Engineer: The target is the CRISPR-associated endoribonuclease Cas2 from the PVC group: MKTNPITHRRHYVITYDVSDDKRRNRIFKTLYDHGDHVQFSVFVCQLTKRERVDLMAKLTHIVNHKEDQIMLIDLGTAQTDCRTLIQTVGKAYYPLTSTFIV

The starting nanobody, numbered sequentially along its chain, is: QVQLVETGGGLVQAGGSLRLSCATSGFLSDYLIVGWYRQAPGKERELVASIVAGITTIYADSVKGRFTISRDNAKNTISLEMNSLKPDDTAVYYCNIIRLSGGITRNWGQGTQVTVSS

Analyst: Every structure and change in binding here is computed, not measured.

Engineer: Is I58Q predicted to be a gain-of-affinity edit?

Analyst: No, predicted affinity falls sharply, so the starting design remains the running best. The binder's I58, in CDR2, rests against target strand residues H11 and V44. With glutamine, the complex cannot be modelled reliably. A polar amide is probably a poor substitute for isoleucine on this partly hydrophobic surface.

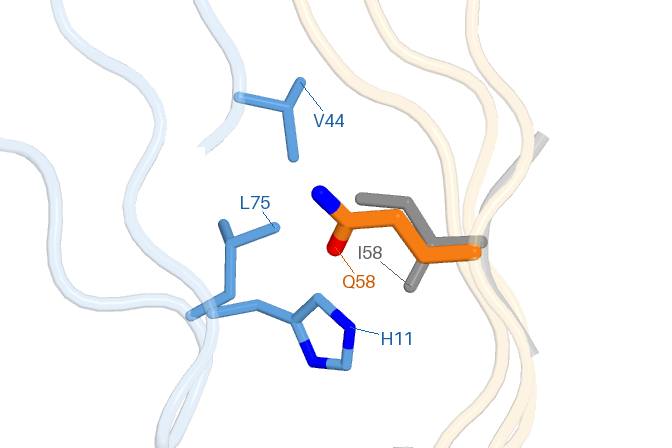
I58Q overlaid near target H11, V44 and L75, with the old side chain gray, the new one orange and target residues blue. Each close-up shows one of several predicted models, with close polar atoms joined by dashes; the description keeps to bonds found in a majority of the models.

Engineer: Does T56N+Y59W+I98L weaken or strengthen binding?

Analyst: It greatly weakens predicted binding, leaving no dependable pose. Before the edits, the binder's T56 lies against target V38, Y59 grazes target H11, and I98 in CDR3 brushes target I73, L75 and L85. The loss cannot be assigned to any one edit.

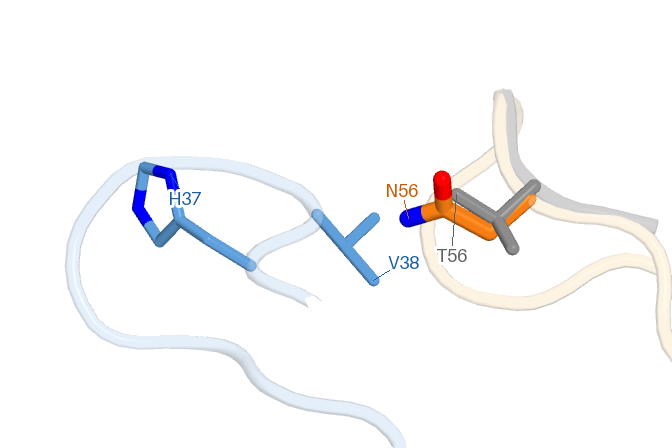
T56N overlaid near target H37 and V38.

Engineer: Does L32N+I55R leave binding unchanged?

Analyst: No, predicted binding goes up, and this variant becomes the running best. In CDR2, I55 only skims target V38 and Q39, whereas arginine hydrogen-bonds to the V38 backbone. In CDR1, N32 gives up leucine's faint contacts with target V13, T15 and I73. The binder's L100 also replaces its I33 against target I73. The hydrogen bond may help, but neither edit is tested alone.

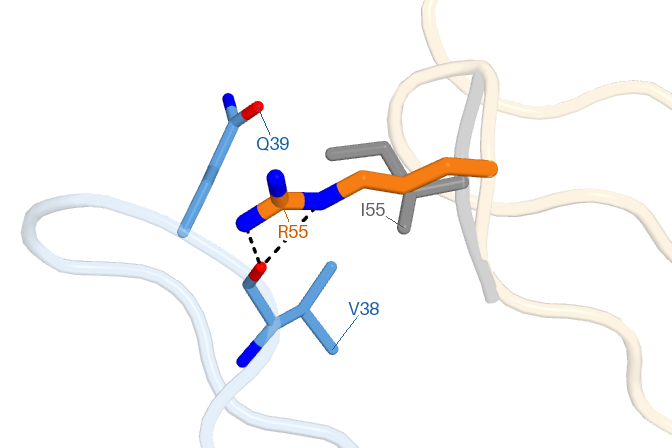
I55R beside target V38 and Q39.

Engineer: Is V52I a gain-of-affinity edit?

Analyst: No, predicted affinity is about the same, so it is not kept. Either side chain at this CDR2 position meets target V13 and V44, while the binder's I58 loses V44. The extra carbon seems to fit without adding anything overall.

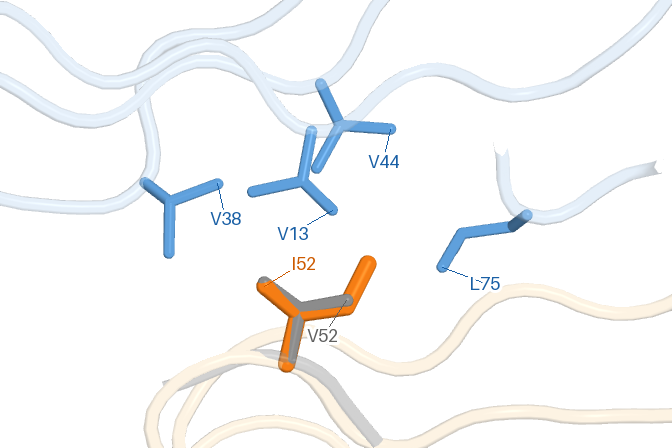
V52I among target V13, V38, V44 and L75.

Engineer: Does S50A+V52I+T56I weaken or strengthen binding?

Analyst: Neither; predicted binding is steady and the running best stands. A50 drops serine's light touch on target L75. The binder's I52 adds target V38 and its I56 adds target V44, but its I58 again loses V44. The side chains may just be sharing out the same hydrophobic patch differently.

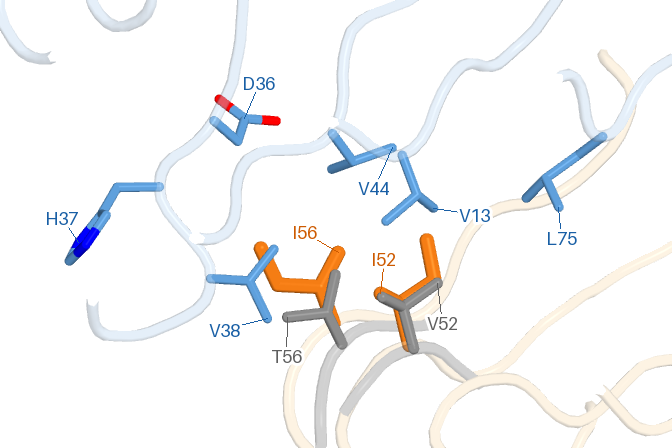
V52I and T56I near target V13, V38, V44 and L75.

Engineer: Does R55G+T56D+I58M leave binding unchanged?

Analyst: No, predicted binding drops steeply, with no trustworthy pose. Glycine removes the side chain that bonds to the target's V38 backbone, aspartate brings a charge beside that valine, and methionine replaces the branched residue against target H11 and V44. Any of these could hurt.

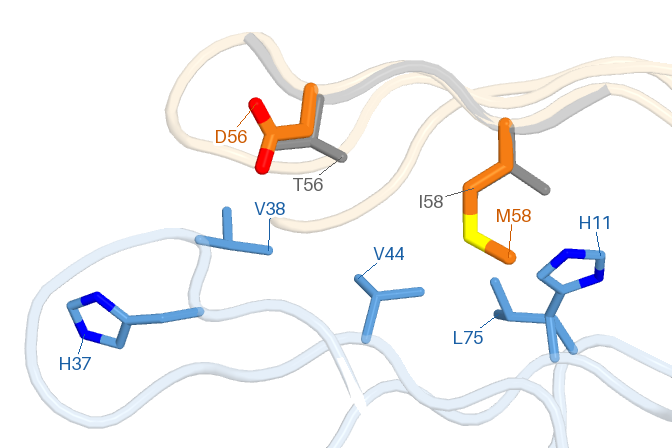
I58M and T56D overlaid near target H11, V38 and V44.

Engineer: Does V52I+T56I gain affinity?

Analyst: No, computed affinity hardly moves, and the pair is not carried forward. The binder's I52 now reaches target V38 and L75 as well as V13 and V44. Its I56 stays on target V38, and its I58 loses V44. Wider contact does not bring a better prediction here.

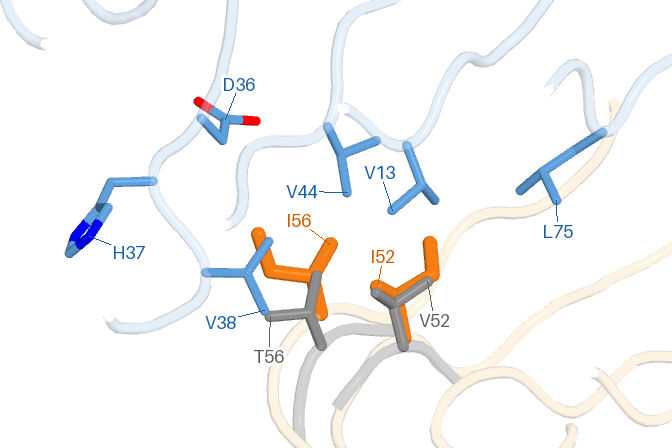
V52I and T56I near target V13, V38, V44 and L75.

Engineer: Does T56I alone weaken or strengthen binding?

Analyst: Neither, in the prediction, so threonine stays. Both residues branch at the beta carbon and both sit against target V38, which suggests that threonine's hydroxyl is dispensable.

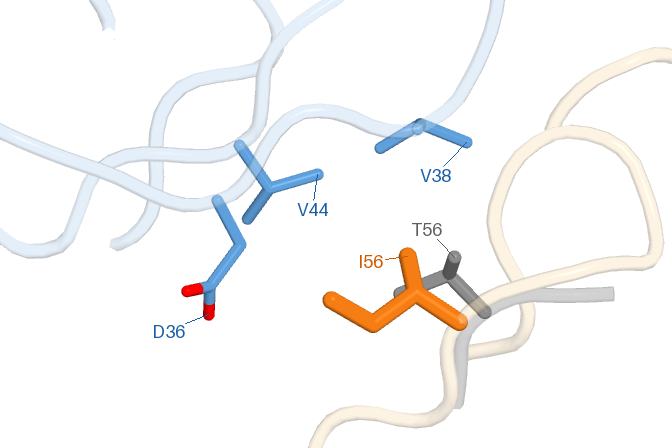
T56I beside target D36, V38 and V44.

Engineer: Does V34T+V52I+G103T leave binding unchanged?

Analyst: No, predicted binding improves, making this the running best. Binder position 34, in CDR1, has no lasting target contact before or after. I52 keeps target V13 and trades V44 for V38. In CDR3, G103 brushes target Y93, while threonine also brushes P95 and L96. V52I was neutral alone, so the other edits or the combination may be responsible, but these small contact changes do not explain the gain.

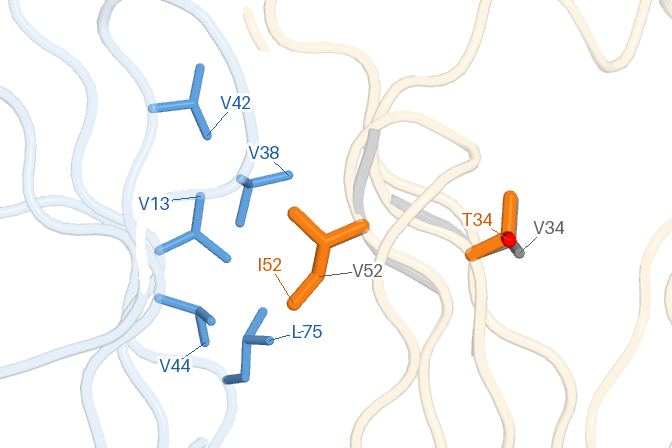
V52I and V34T with target V13, V38, V42, V44 and L75.

Engineer: Is S50W a gain-of-affinity edit?

Analyst: No, predicted affinity is much lower. Tryptophan presses against target L75, which this CDR2 serine only grazes, but the binder's R106 loses its contact with target A78. The bulky ring may nudge the binder out of position, whereas a small alanine was tolerated in an earlier combination.

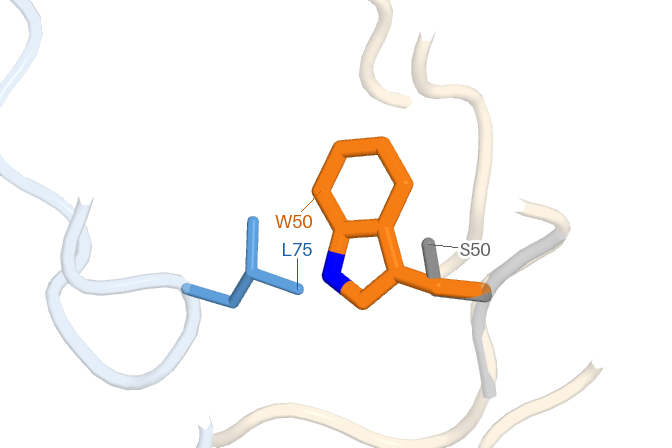
S50W beside target L75.

Engineer: Does I33M weaken or strengthen binding?

Analyst: It weakens predicted binding severely, and the pose becomes uncertain. The binder's I33, in CDR1, nestles against target V13 and L75. Methionine is also hydrophobic but longer and unbranched, so shape probably matters here.

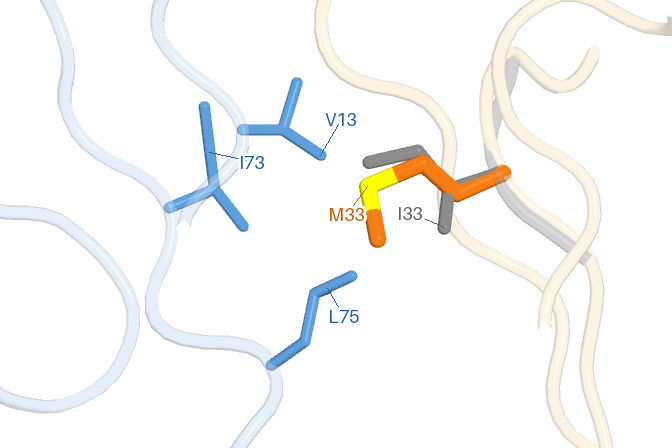
I33M overlaid near target V13, I73 and L75.

Engineer: Does S50R+R55M leave binding unchanged?

Analyst: No, predicted binding goes far down, without a reliable pose. S50R puts a long, charged side chain beside target L75, consistent with crowding at that position. R55M removes an arginine that, in the running best, only lightly touches target V38 and Q39. Their effects cannot be separated.

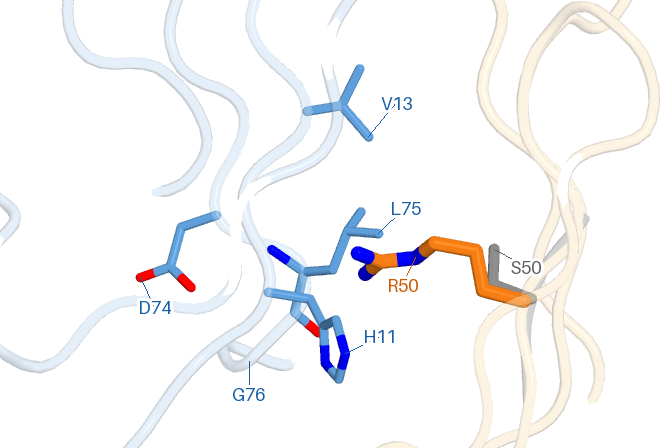
S50R overlaid near target H11, V13 and L75.

Engineer: Does I52R+I104F gain affinity?

Analyst: No, predicted affinity drops heavily and no convincing complex emerges. The binder's I52 covers target V13 and V38, an unpromising place for a charge. Its I104, in CDR3, fits against target M71, I86 and Y93, where a rigid ring might be too large. Either edit could account for the loss.

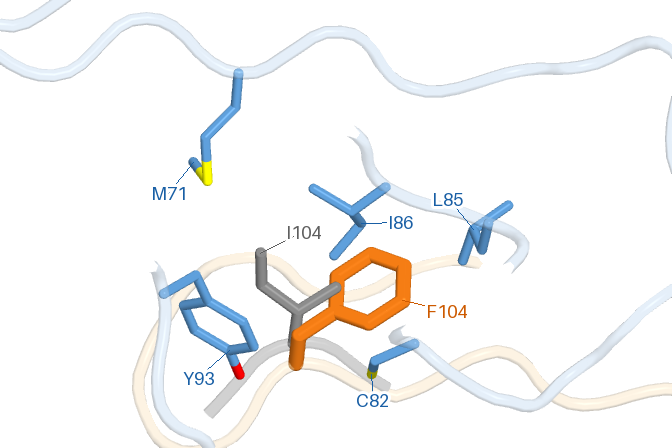
I104F overlaid near target M71, C82, L85, I86 and Y93.

Engineer: Does I104E weaken or strengthen binding?

Analyst: It greatly weakens predicted binding, again with no credible pose. Besides its hydrophobic contacts, the binder's I104 makes a backbone hydrogen bond to target Y93. Glutamate could in principle keep that bond, so the likelier problem is burying a carboxylate against target M71 and I86.

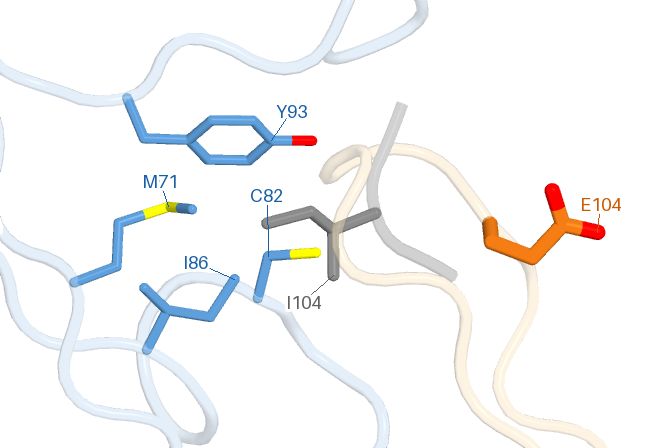
I104E overlaid near target M71, C82, I86 and Y93.

Engineer: Does I52V+T103G+R106Q leave binding unchanged?

Analyst: No, predicted binding falls a long way. The binder's R106, in CDR3, hydrogen-bonds to the backbone of target T77 and Q79 and lies along A78, T80 and L85. Glutamine keeps only the Q79 bond. Meanwhile, V52 swaps target V38 for V44, and G103 loses target P95. Losing arginine's reach probably matters, but this variant also reverses part of an earlier favorable combination.

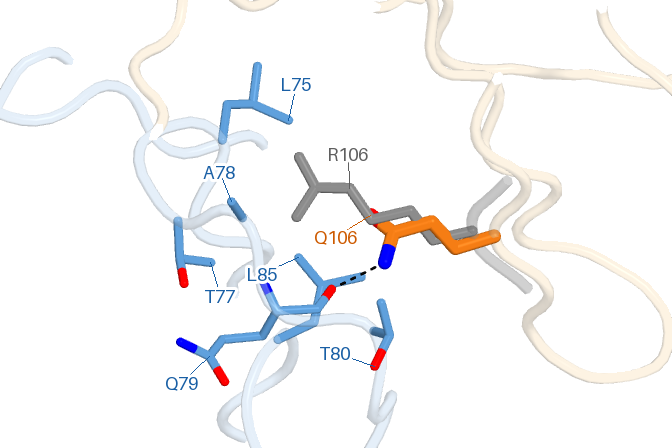
R106Q beside target T77, A78, Q79, T80 and L85.

Engineer: Is A53I+R106E a gain-of-affinity pair?

Analyst: No, predicted affinity is far lower, and the binder docks differently. In CDR2, A53 touches target Q39, but I53 finds no stable partner. E106 leaves the target's T77 to T80 loop and hydrogen-bonds to target H65 instead. Glutamate cannot donate hydrogen bonds as arginine does, which may explain the move, though A53I could contribute.

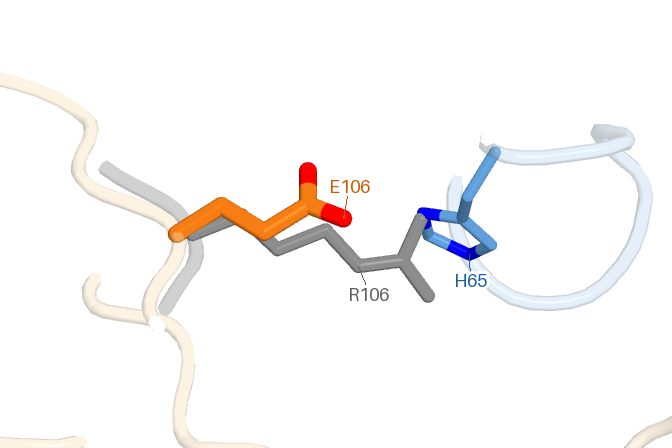
R106E beside target H65, with the earlier binder overlaid.

Engineer: Does T56K+I104L+R106N weaken or strengthen binding?

Analyst: It weakens predicted binding substantially, also with a changed pose. The binder's K56 loses target V38. L104 leaves target M71, I86 and Y93 and merely grazes target M56, while N106 leaves its loop and grazes target H65. With these contacts all disrupted together, no single edit can be blamed.

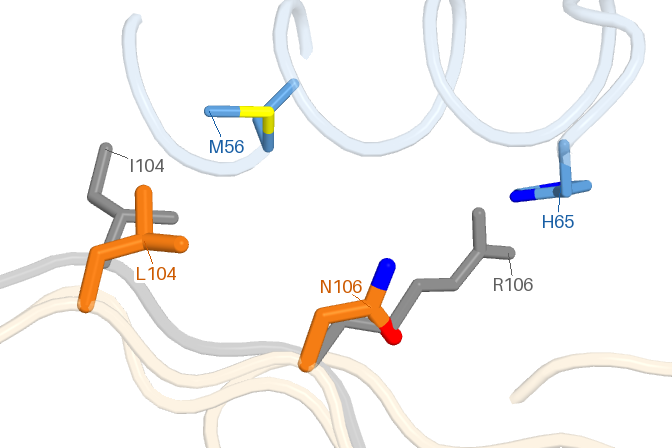
R106N and I104L near target M56 and H65, with the earlier binder overlaid.

Engineer: Does A53F leave binding unchanged?

Analyst: No, predicted binding rises, and this variant becomes the running best. Where alanine meets only target Q39, phenylalanine also reaches T15 and V42, and the binder's R55 settles against Q39. The ring appears to cover strand surface that alanine leaves open. Isoleucine made no such contacts, but it came with R106E in another pose.

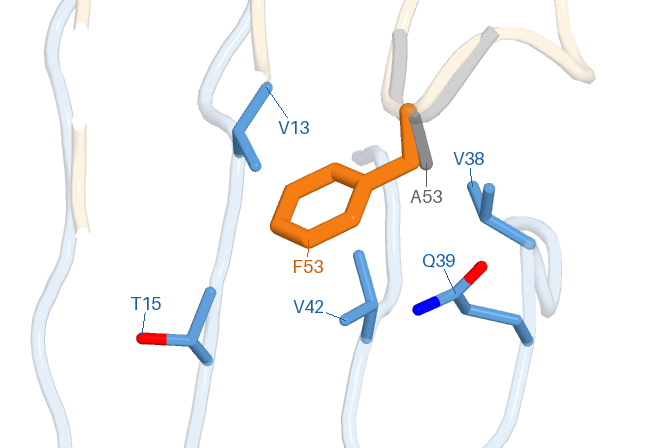
A53F among target V13, T15, V38, Q39 and V42.

Engineer: Does I33Y gain affinity?

Analyst: No, predicted affinity falls steeply, and the binder cannot be placed reliably. Tyrosine replaces the compact isoleucine against target V13 and L75 with a large, hydroxyl-bearing ring. Together with I33M, this suggests a snug site that suits isoleucine's shape.

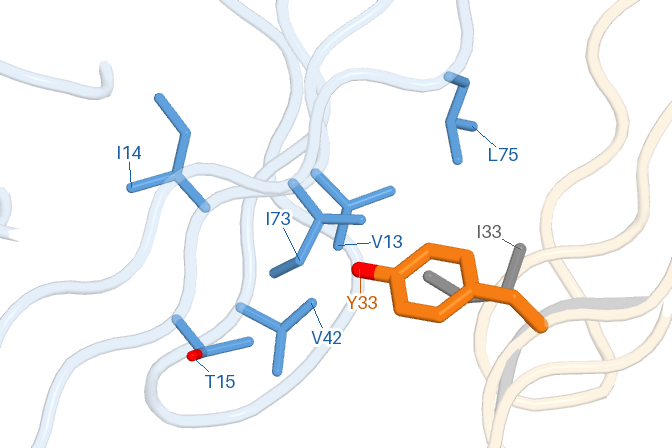
I33Y overlaid near target V13, T15, I73 and L75.

Engineer: Which design is best overall?

Analyst: The one carrying L32N+V34T+V52I+A53F+I55R+G103T. It is predicted to bind far better than the start, with a confidently modelled interface: QVQLVETGGGLVQAGGSLRLSCATSGFLSDYNITGWYRQAPGKERELVASIIFGRTTIYADSVKGRFTISRDNAKNTISLEMNSLKPDDTAVYYCNIIRLSGTITRNWGQGTQVTVSS

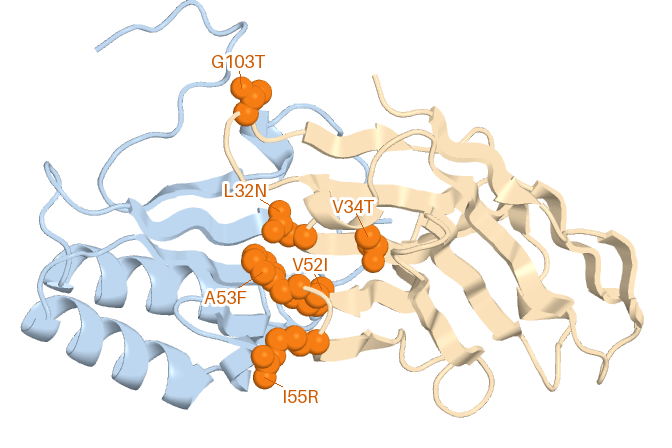
The final complex, with the target pale blue, the binder pale orange and side chains that differ from the start as orange spheres.

Engineer: What does this target want from a binder?

Analyst: The predictions favor branched hydrophobic side chains over the target's strands: binder I33 against V13 and L75, isoleucine or valine at 52 against V13, and I58 against H11. Binder position 53 benefits from phenylalanine reaching target T15, Q39 and V42. Beside target V38, position 56 takes threonine or isoleucine, and R55 supplies a hydrogen bond, though its own contribution is not isolated.

In CDR3, they favor I104 against target M71, C82, I86 and Y93, and R106 bonding to the backbone of target T77 and Q79, although R106 is only ever replaced alongside other edits. The binder's L100 covers target I73, and its framework residues Y37, R45 and W108, never varied here, hold the target's L75 to T80 loop.

The predictions argue against bulk at binder position 50, methionine or tyrosine at 33, glutamine at 58 and a negative charge at 104. Adding hydrophobic contact does not by itself improve predicted binding, and it seems to pay where it reaches uncovered surface while leaving the existing anchors in place.